# Side-chain changes in a minibinder against a CopG family protein

The target is a ribbon-helix-helix protein of the CopG family from a Nitrososphaerales archaeon.

Target sequence: MVKKFISISLPKDIVDRIDMIIKAGTLGYDSRPEFIKESVRKRLSELGHESGQTVRPFRIWDVTVDRVTIFDEMINRWVNIFIKEGVMTCELDRSEDCVHTKFVVEIPEVIAQFKRMGWKLPR

Starting binder sequence: SMIEEEMMRAFEEMKREVEGAKNLEEAEEVEEIIQRKFRRMSRRIKDRRDFSLLVEVFNELFDAIQEQMARLRNQ

This is the structural model for those sequences.
């Protein structure tokens, strides 16, 4: 599968500081993309959200028959996902398909509920 | 409604506690109280619109305590 890339913009003062580190050579990074990618990966690892398992900065808060509440540590918000007739809707993202719903479909209690009700798991 | 009035009372009470926290230790205690109140009220609410309001109210409280903690770190 071809990886998708997105562009982001960073404040100039932050990028200037990254450039100083690259120029100094003390950490062995050769480019802005390399430094940024590794820094984000390391931060995700510190938060328990690097690969091996789908680990995201989400905590399960509550699971009921018609909703799941999680806490998104990346944005410091409780996020509610409504479940109606096998369809999950993230209230925050106003979407049936987002990082939050992808996390929720992996929760064993949710999987068991969908199985009991005869609903197909989204994706 | 009665649950909306309870939400507003909890909001005002916790807002005062946030503003009254004078150091990080006190602010962390307030954060814990906010979380416990959210959990207790969550268990009592069945109406979806009321639950959406609860989440909005408590996210605003969480934002407030995070801002207070940031201020206290800069002292």
């Amino acid at each position: 599968m071809v990886k998708k890339f997105i562009s982001i913009s960073l404040p100039k003062d932050i990028v200037d500081r990254i450039d100083m580190i690259i120029k100094a050579g003390t950490l062995g990074y050769d480019s802005r993309p390399e430094f940024i990618k590794e820094s984000v990966r390391k931060r995700l690892s510190e938060l328990g959200h690097e690969s091996g398992q789908t680990v995201r900065p989400f905590r399960i808060w509550d699971v009921t028959v018609d909703r799941v509440t999680i806490f998104d540590e990346m944005i410091n918000r409780w996020v509610n996902i409504f479940i109606k007739e096998g369809v999950m809707t993230c209230e925050l993202d106003r979407s049936e398909d987002c990082v939050h719903t992808k996390f929720v479909v992996e929760i064993p209690e949710v999987i068991a509920q969908f199985k009991r009700m005869g609903w197909k798991l989204p994706r | 409604s009665m649950i909306e009035e309870e939400m507003m009372r909890a909001f005002e009470e916790m807002k005062r506690e946030v503003e009254g926290a004078k150091n990080l230790e006190e602010a962390e205690e307030v954060e814990e109280i906010i979380q416990r109140k959210f959990r207790r009220m969550s268990r009592r609410i069945k109406d979806r619109r009321d639950f959406s309001l609860l989440v909005e109210v408590f996210n605003e409280l969480f934002d407030a305590i995070q801002e207070q903690m940031a201020r206290l770190r800069n002292q």

All structures and outcomes here are computed rather than measured, with each variant judged by how a structure prediction model scores its interface.

## Trial 1: Phe62→Met

Phe62, in the binder's third helix, rests against the target's Phe71, Asn76 and Trp78. With methionine in its place, the design scores below the starting sequence, which remains the baseline.

Met62 still reaches both aromatic residues, but target Asn76 is now met by binder Gln66 instead. A hydrogen bond from the backbone of binder Ser42 to target Arg67 also disappears. A flexible chain probably covers this aromatic patch less well than a broad, rigid ring.

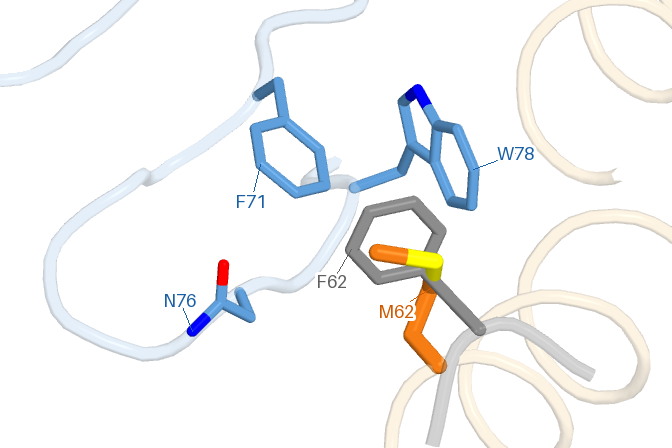
Phe62→Met beside target Phe71, Asn76 and Trp78, with the old side chain in gray, the new one in orange and target residues in blue. These views use one predicted model apiece and draw its polar contacts as dashes; a bond that most other predictions lack is treated as absent in the text.

## Trial 2: Arg39→Tyr

In the second helix, binder Arg39 lies along target Trp61 and hydrogen-bonds to its backbone. The modelled interface deteriorates with tyrosine, and arginine stays.

Tyr39 only grazes the tryptophan and makes no hydrogen bond to it. A new salt bridge between binder Arg43 and target Asp62 does not make up the difference. The stiff ring seems unable to bring its hydroxyl to where the flexible arginine reached.

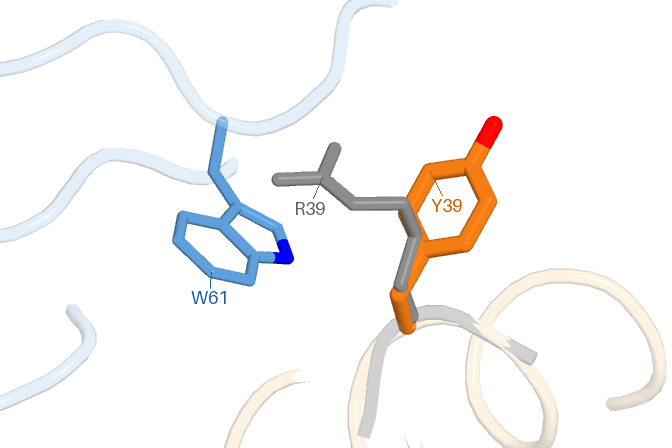
Arg39→Tyr next to target Trp61.

## Trial 3: Val55→Thr

Val55, in the binder's third helix, contacts target Trp78. The threonine variant is superior by the score and becomes the baseline.

Thr55 keeps the tryptophan contact and also touches and hydrogen-bonds to target Asn80, although the backbone bond from binder Ser42 to target Arg67 is lost. Threonine has nearly the shape of valine, with a hydroxyl replacing a methyl. That likely suits a site bordered by a ring on one side and a polar residue on the other.

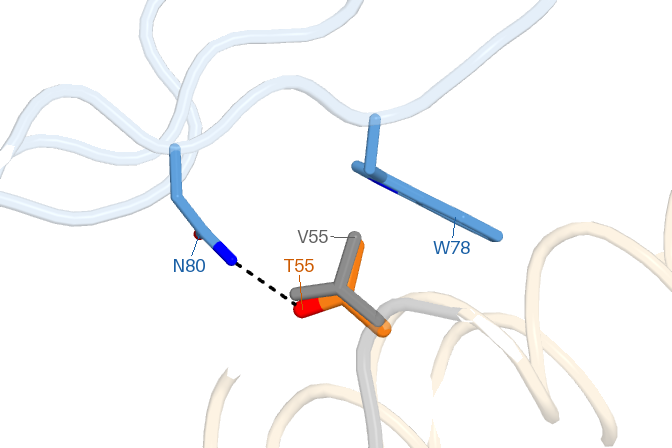
Val55→Thr with target Trp78 and Asn80.

## Trial 4: Phe38→Val and Arg39→Pro

Binder Phe38 sits against the target's Trp61, Thr69 and Trp78, while its neighbor Arg39 hydrogen-bonds to the Trp61 backbone. Changing both gives a design far less likely to bind, by the model, and the baseline stands.

The model cannot place this binder reliably, so there are no new contacts to interpret. Valine removes much of a large hydrophobic side chain, and proline, lacking an amide hydrogen, tends to disrupt helices. Either could be responsible.

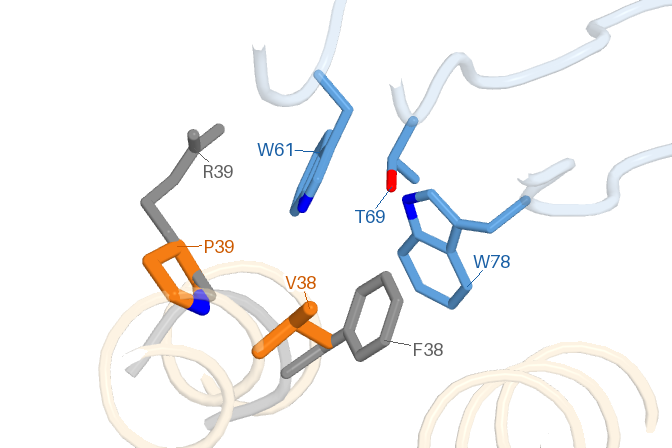
Phe38→Val and Arg39→Pro overlaid on the baseline pose, with target Trp61, Thr69 and Trp78.

## Trial 5: Phe51→Ile and Asn59→Leu

Both positions lie in the binder's third helix. In the baseline, Phe51 touches target Arg67 and Phe82, while Asn59 lies against target Arg77 and Trp78 and hydrogen-bonds to the Trp78 backbone. The variant scores far below the baseline and is discarded.

Ile51 and Leu59 touch the same partners, but leucine cannot make the hydrogen bond, and the binder shifts. Its Thr55 and Phe58 leave target Trp78, and its Asp63 loses a salt bridge to target Arg77. The missing hydrogen bond is a plausible cause, though the effects of the two changes cannot be separated.

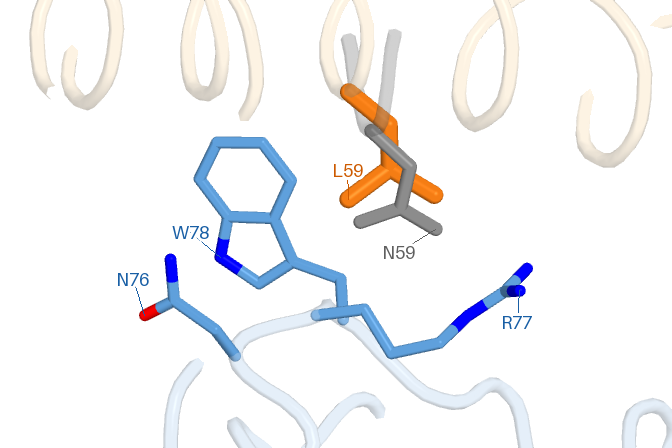
Asn59→Leu with target Asn76, Arg77 and Trp78.

## Trial 6: Phe38→Val and Thr55→Gln

Binder Phe38 and Thr55 meet target Trp78 from different helices. Phe38 also touches target Trp61 and Thr69, and Thr55 hydrogen-bonds to target Asn80. The double variant is expected to be a much weaker binder and is not kept.

No dependable arrangement emerges. Val38 is shared with trial 4, which casts suspicion on the loss of the ring, but the long glutamine may also fit poorly where compact threonine sat.

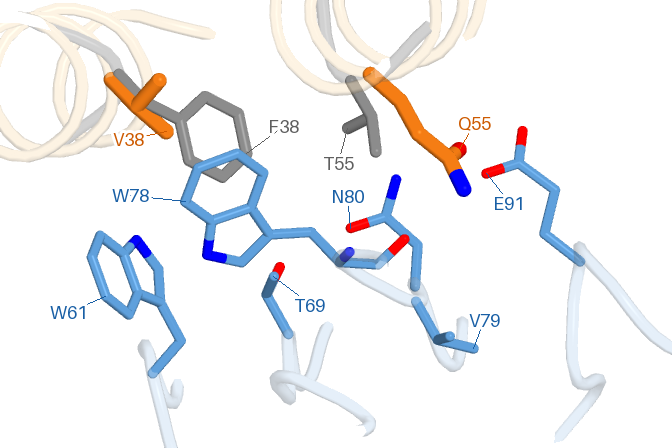
Phe38→Val and Thr55→Gln overlaid on the baseline pose, with target Trp61, Thr69, Trp78, Val79, Asn80 and Glu91.

## Trial 7: Asn59→Asp

Binder Asn59, which hydrogen-bonds to the backbone of target Trp78, becomes the similarly shaped aspartate. The modelled interface deteriorates sharply, so asparagine is retained.

The binder's placement is too uncertain to read. Asparagine can both donate and accept hydrogen bonds, whereas charged aspartate only accepts them and is costly to bury. The site probably needs the neutral amide, even with the target's positive Arg77 nearby.

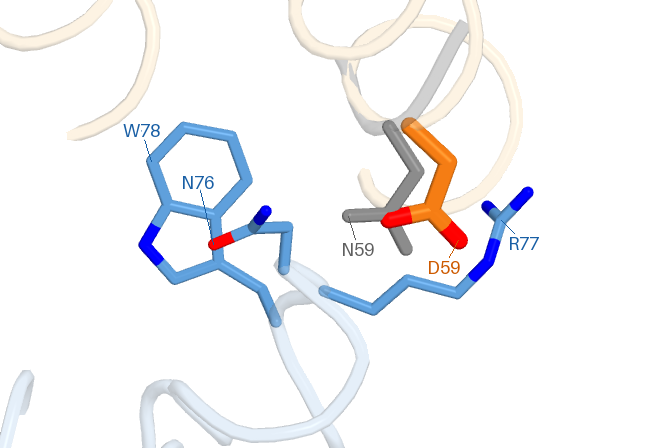
Asn59→Asp overlaid on the baseline pose, with target Asn76, Arg77 and Trp78.

## Trial 8: Phe38→Met

Methionine replaces the binder ring that spans target Trp61, Thr69 and Trp78. This design is inferior by the score, and Phe38 stays.

Of those partners, Met38 keeps only Trp78, while the backbone of binder Phe51 gains a hydrogen bond to target Asn80. Hydrophobicity alone appears insufficient: the side chain probably needs the breadth to cover the whole patch.

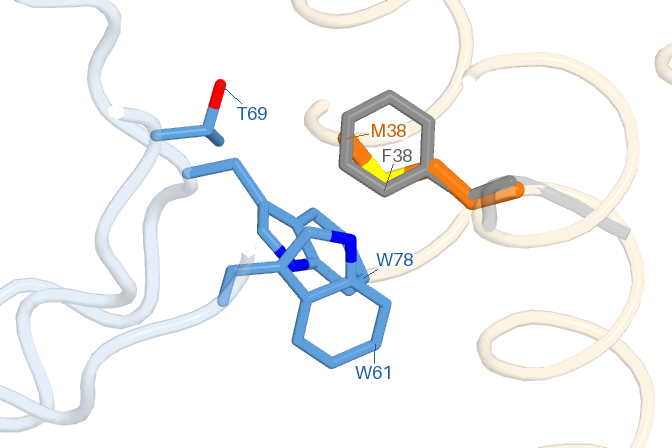
Phe38→Met with target Trp61, Thr69 and Trp78.

## Trial 9: Arg39→Lys

Binder Arg39, lying along target Trp61 and bonded to its backbone, is exchanged for lysine. The score is essentially unchanged, and the baseline keeps arginine.

Lys39 reproduces both interactions. It too is a flexible chain ending in a hydrogen-bond donor, so arginine's guanidinium group seems dispensable.

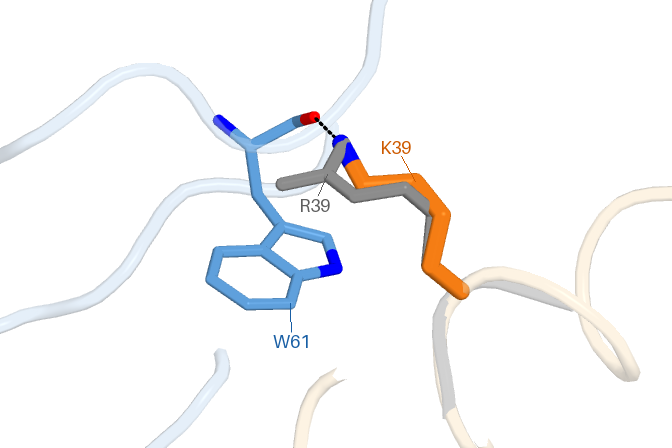
Arg39→Lys next to target Trp61.

## Trial 10: Asn59→Trp

Tryptophan takes the place of binder Asn59, against target Arg77 and Trp78. By the model, the variant is much less likely to bind, and it is set aside.

The prediction yields no trustworthy complex. A bulky indole probably cannot fit so close to the target strand or reproduce the amide's hydrogen bond to its backbone.

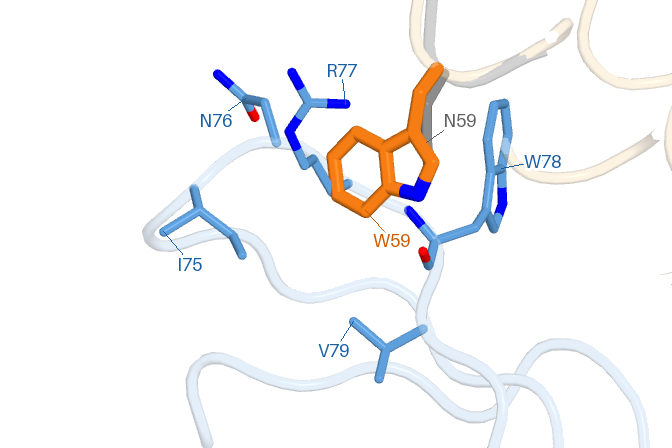
Asn59→Trp overlaid on the baseline pose, with target Ile75, Asn76, Arg77, Trp78 and Val79.

## Trial 11: Arg48→Leu and Asn59→Trp

Arg48, early in the binder's third helix, touches target Phe82, and binder Asn59 hydrogen-bonds to target Trp78. This combination scores far below the baseline, and neither change is carried forward.

Again the binder has no reliable placement. Trp59 did as much alone, so the trial shows only that Leu48 does not rescue it.

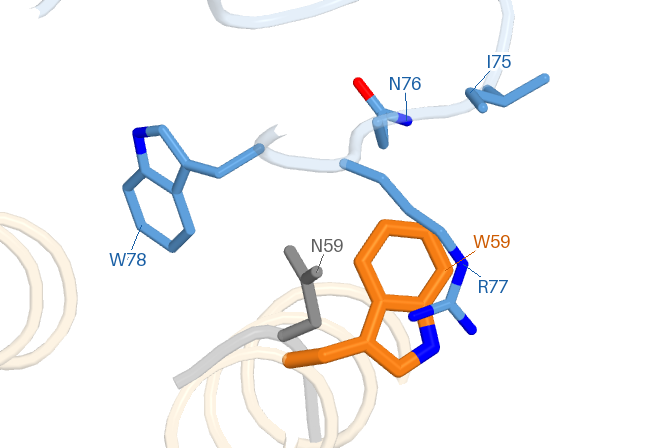
Asn59→Trp overlaid on the baseline pose, with target Ile75, Asn76, Arg77 and Trp78.

## Trial 12: Ser52→Ala

Ser52, in the binder's third helix, hydrogen-bonds to Glu91 in a target loop. The alanine variant is expected to be a weaker binder, so serine remains.

Ala52 just brushes target Asn80 and Glu91. Because the change removes only a hydroxyl, the lost hydrogen bond is the likeliest explanation.

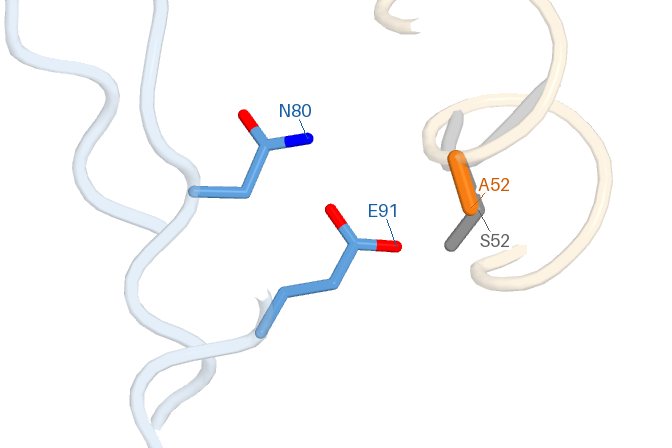
Ser52→Ala with target Asn80 and Glu91, the earlier binder overlaid on the variant's pose.

## Trial 13: Arg39→Ser and Phe51→Val

Two large binder residues shrink: Arg39, which engages target Trp61, and Phe51, which touches target Arg67 and Phe82. The modelled interface improves, and both changes enter the baseline.

Ser39 still hydrogen-bonds to target Trp61. Val51 touches target Arg67 but, in this structure, not Phe82, and the backbone bond from binder Ser42 to target Arg67 returns. Smaller side chains may let the helices settle more comfortably, but neither change can be credited alone.

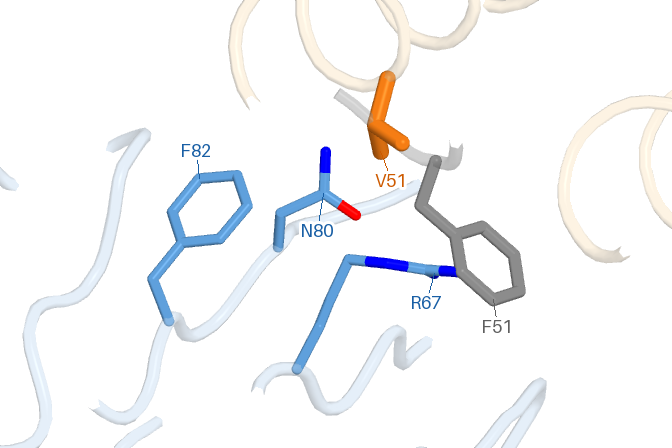
Phe51→Val with target Arg67, Asn80 and Phe82.

## Trial 14: Phe38→His

Binder Phe38, against target Trp61, Thr69 and Trp78, becomes a smaller, polar ring. The design scores below the baseline, which is left as it is.

His38 touches and hydrogen-bonds to both tryptophans but misses target Thr69. Binder Ser39 loses its bond to target Trp61, binder Ser42 trades its backbone bond with target Arg67 for a hydrogen bond to target Asp62, and binder Val51 reaches target Phe82. The new polar contacts apparently do not repay the loss of a broad nonpolar surface. Like methionine, histidine covers only part of the patch.

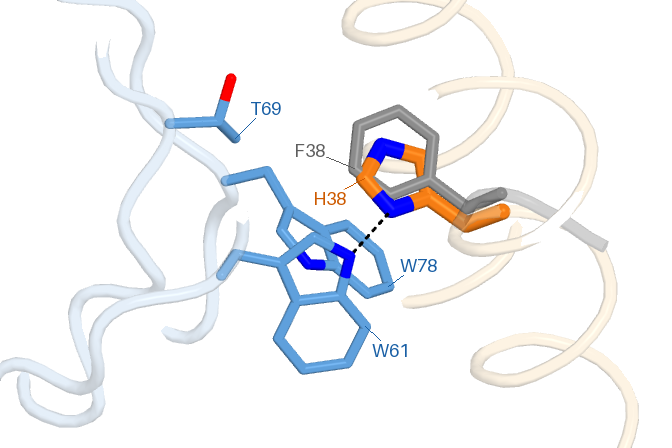
Phe38→His with target Trp61, Thr69 and Trp78.

## Trial 15: Ser42→Leu

Ser42, in the binder's second helix, engages target Arg67 through a backbone hydrogen bond. With leucine the design is more likely to bind, by the model, and it becomes the baseline.

Leu42 fits against the target's Asp62, Arg67 and Thr69, and the backbone bond is no longer seen. These partners are polar or charged, but their carbon atoms offer a surface for packing. Leucine probably fills space that serine left empty, and it also favors helical structure.

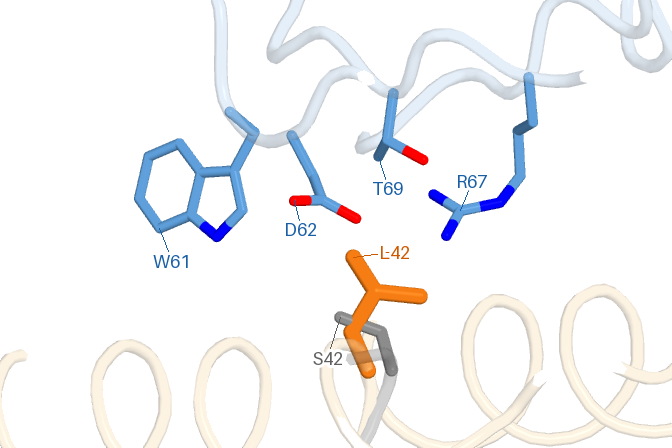
Ser42→Leu with target Trp61, Asp62, Arg67 and Thr69.

## Trial 16: Gln35→Leu

Gln35, in the binder's second helix, lies against target Trp61 and Trp78. The leucine variant scores about level with the baseline, and glutamine is kept.

Leu35 touches the same tryptophans. The position seems to supply a medium-sized packing surface, with polarity mattering little.

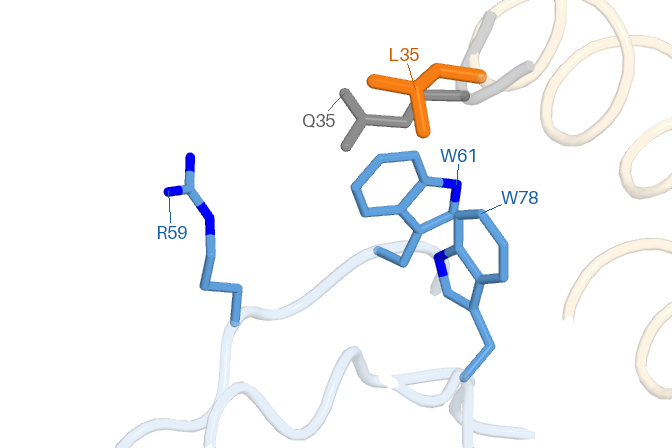
Gln35→Leu with target Arg59, Trp61 and Trp78.

## Trial 17: Val51→Met

In the current baseline, binder Val51 touches target Arg67 and Phe82. Methionine here is inferior by the score and is not adopted.

Met51 has the same partners, so the contacts do not explain the decline. Ordering a longer, more flexible chain may carry a cost without adding useful packing.

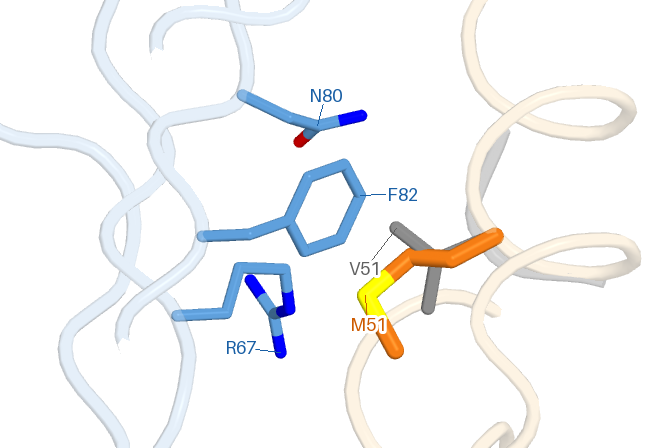
Val51→Met with target Arg67, Asn80 and Phe82.

## Trial 18: Leu42→Pro

Proline replaces binder Leu42, which rests on target Asp62, Arg67 and Thr69. The variant is expected to be a far weaker binder, and leucine stays.

The binder moves, leaving Pro42 in only glancing contact with target Trp61. Binder Gln35 and Ser39 lose their interactions with that tryptophan, and binder Phe58 leaves target Trp78. Instead, binder Gln35 hydrogen-bonds to target Arg59, and binder Arg43 meets target Trp61 and Asp62. Proline probably distorts the helix as well as removing leucine's packing.

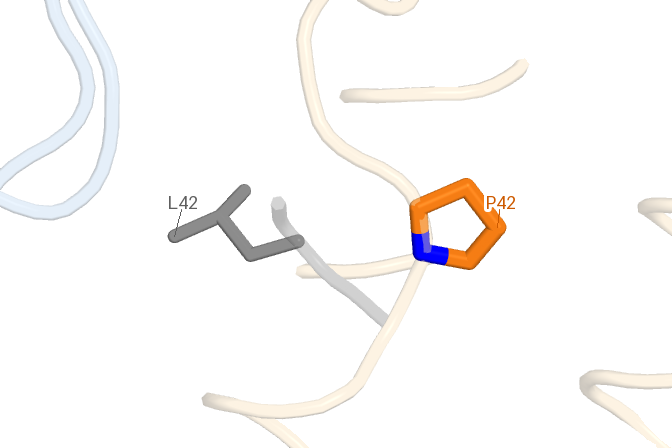
Leu42→Pro, with the earlier binder overlaid on the variant's pose.

## The final design

The best design is the one from trial 15, carrying Arg39→Ser, Ser42→Leu, Phe51→Val and Val55→Thr. It scores far above the starting binder, and its interface is predicted with confidence.

Final binder sequence: SMIEEEMMRAFEEMKREVEGAKNLEEAEEVEEIIQRKFSRMLRRIKDRRDVSLLTEVFNELFDAIQEQMARLRNQ

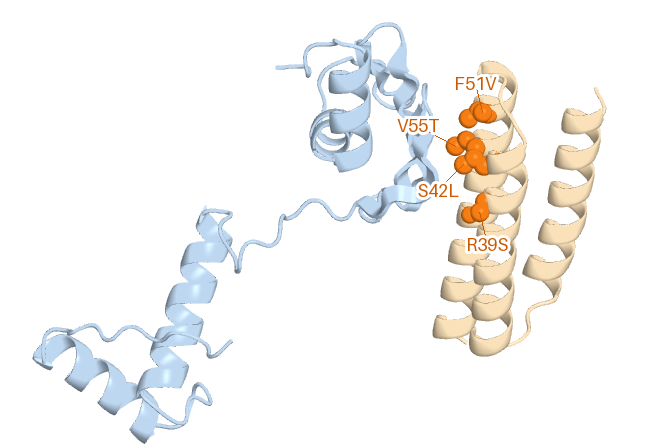
The final complex, with the target in pale blue, the binder in pale orange and the side chains that differ from the start as orange spheres.

## What this target wants from a binder

The predictions favor two helices laid across the target's strands, with broad nonpolar rings covering its exposed aromatic residues. Binder Phe38 spans target Trp61, Thr69 and Trp78, and binder Phe62 spans target Phe71, Asn76 and Trp78. Binder Phe58 also touches Trp78 but was never varied. Leucine at binder position 42 extends the packing to target Asp62, Arg67 and Thr69.

Around this core, the model favors compact hydrogen-bonding side chains. Binder Asn59, bonded to the backbone of target Trp78, appears especially hard to replace. Binder Thr55 pairs with target Asn80, and binder Ser52 with target Glu91. At binder position 39, arginine, lysine and serine can each hydrogen-bond to target Trp61, although serine was tested only together with Val51.

Binder position 35 accepts glutamine or leucine, and position 51 does better with valine than with methionine. Binder Arg48 touches target Phe82, and binder Asp63 forms a salt bridge with target Arg77, but neither was tested alone.

The predictions argue against proline in the second helix, against trading Phe38 for methionine or histidine or Phe62 for methionine, and against charge or bulk at position 59. They also disfavor giving up the hydrogen bonds made by binder positions 39 and 52.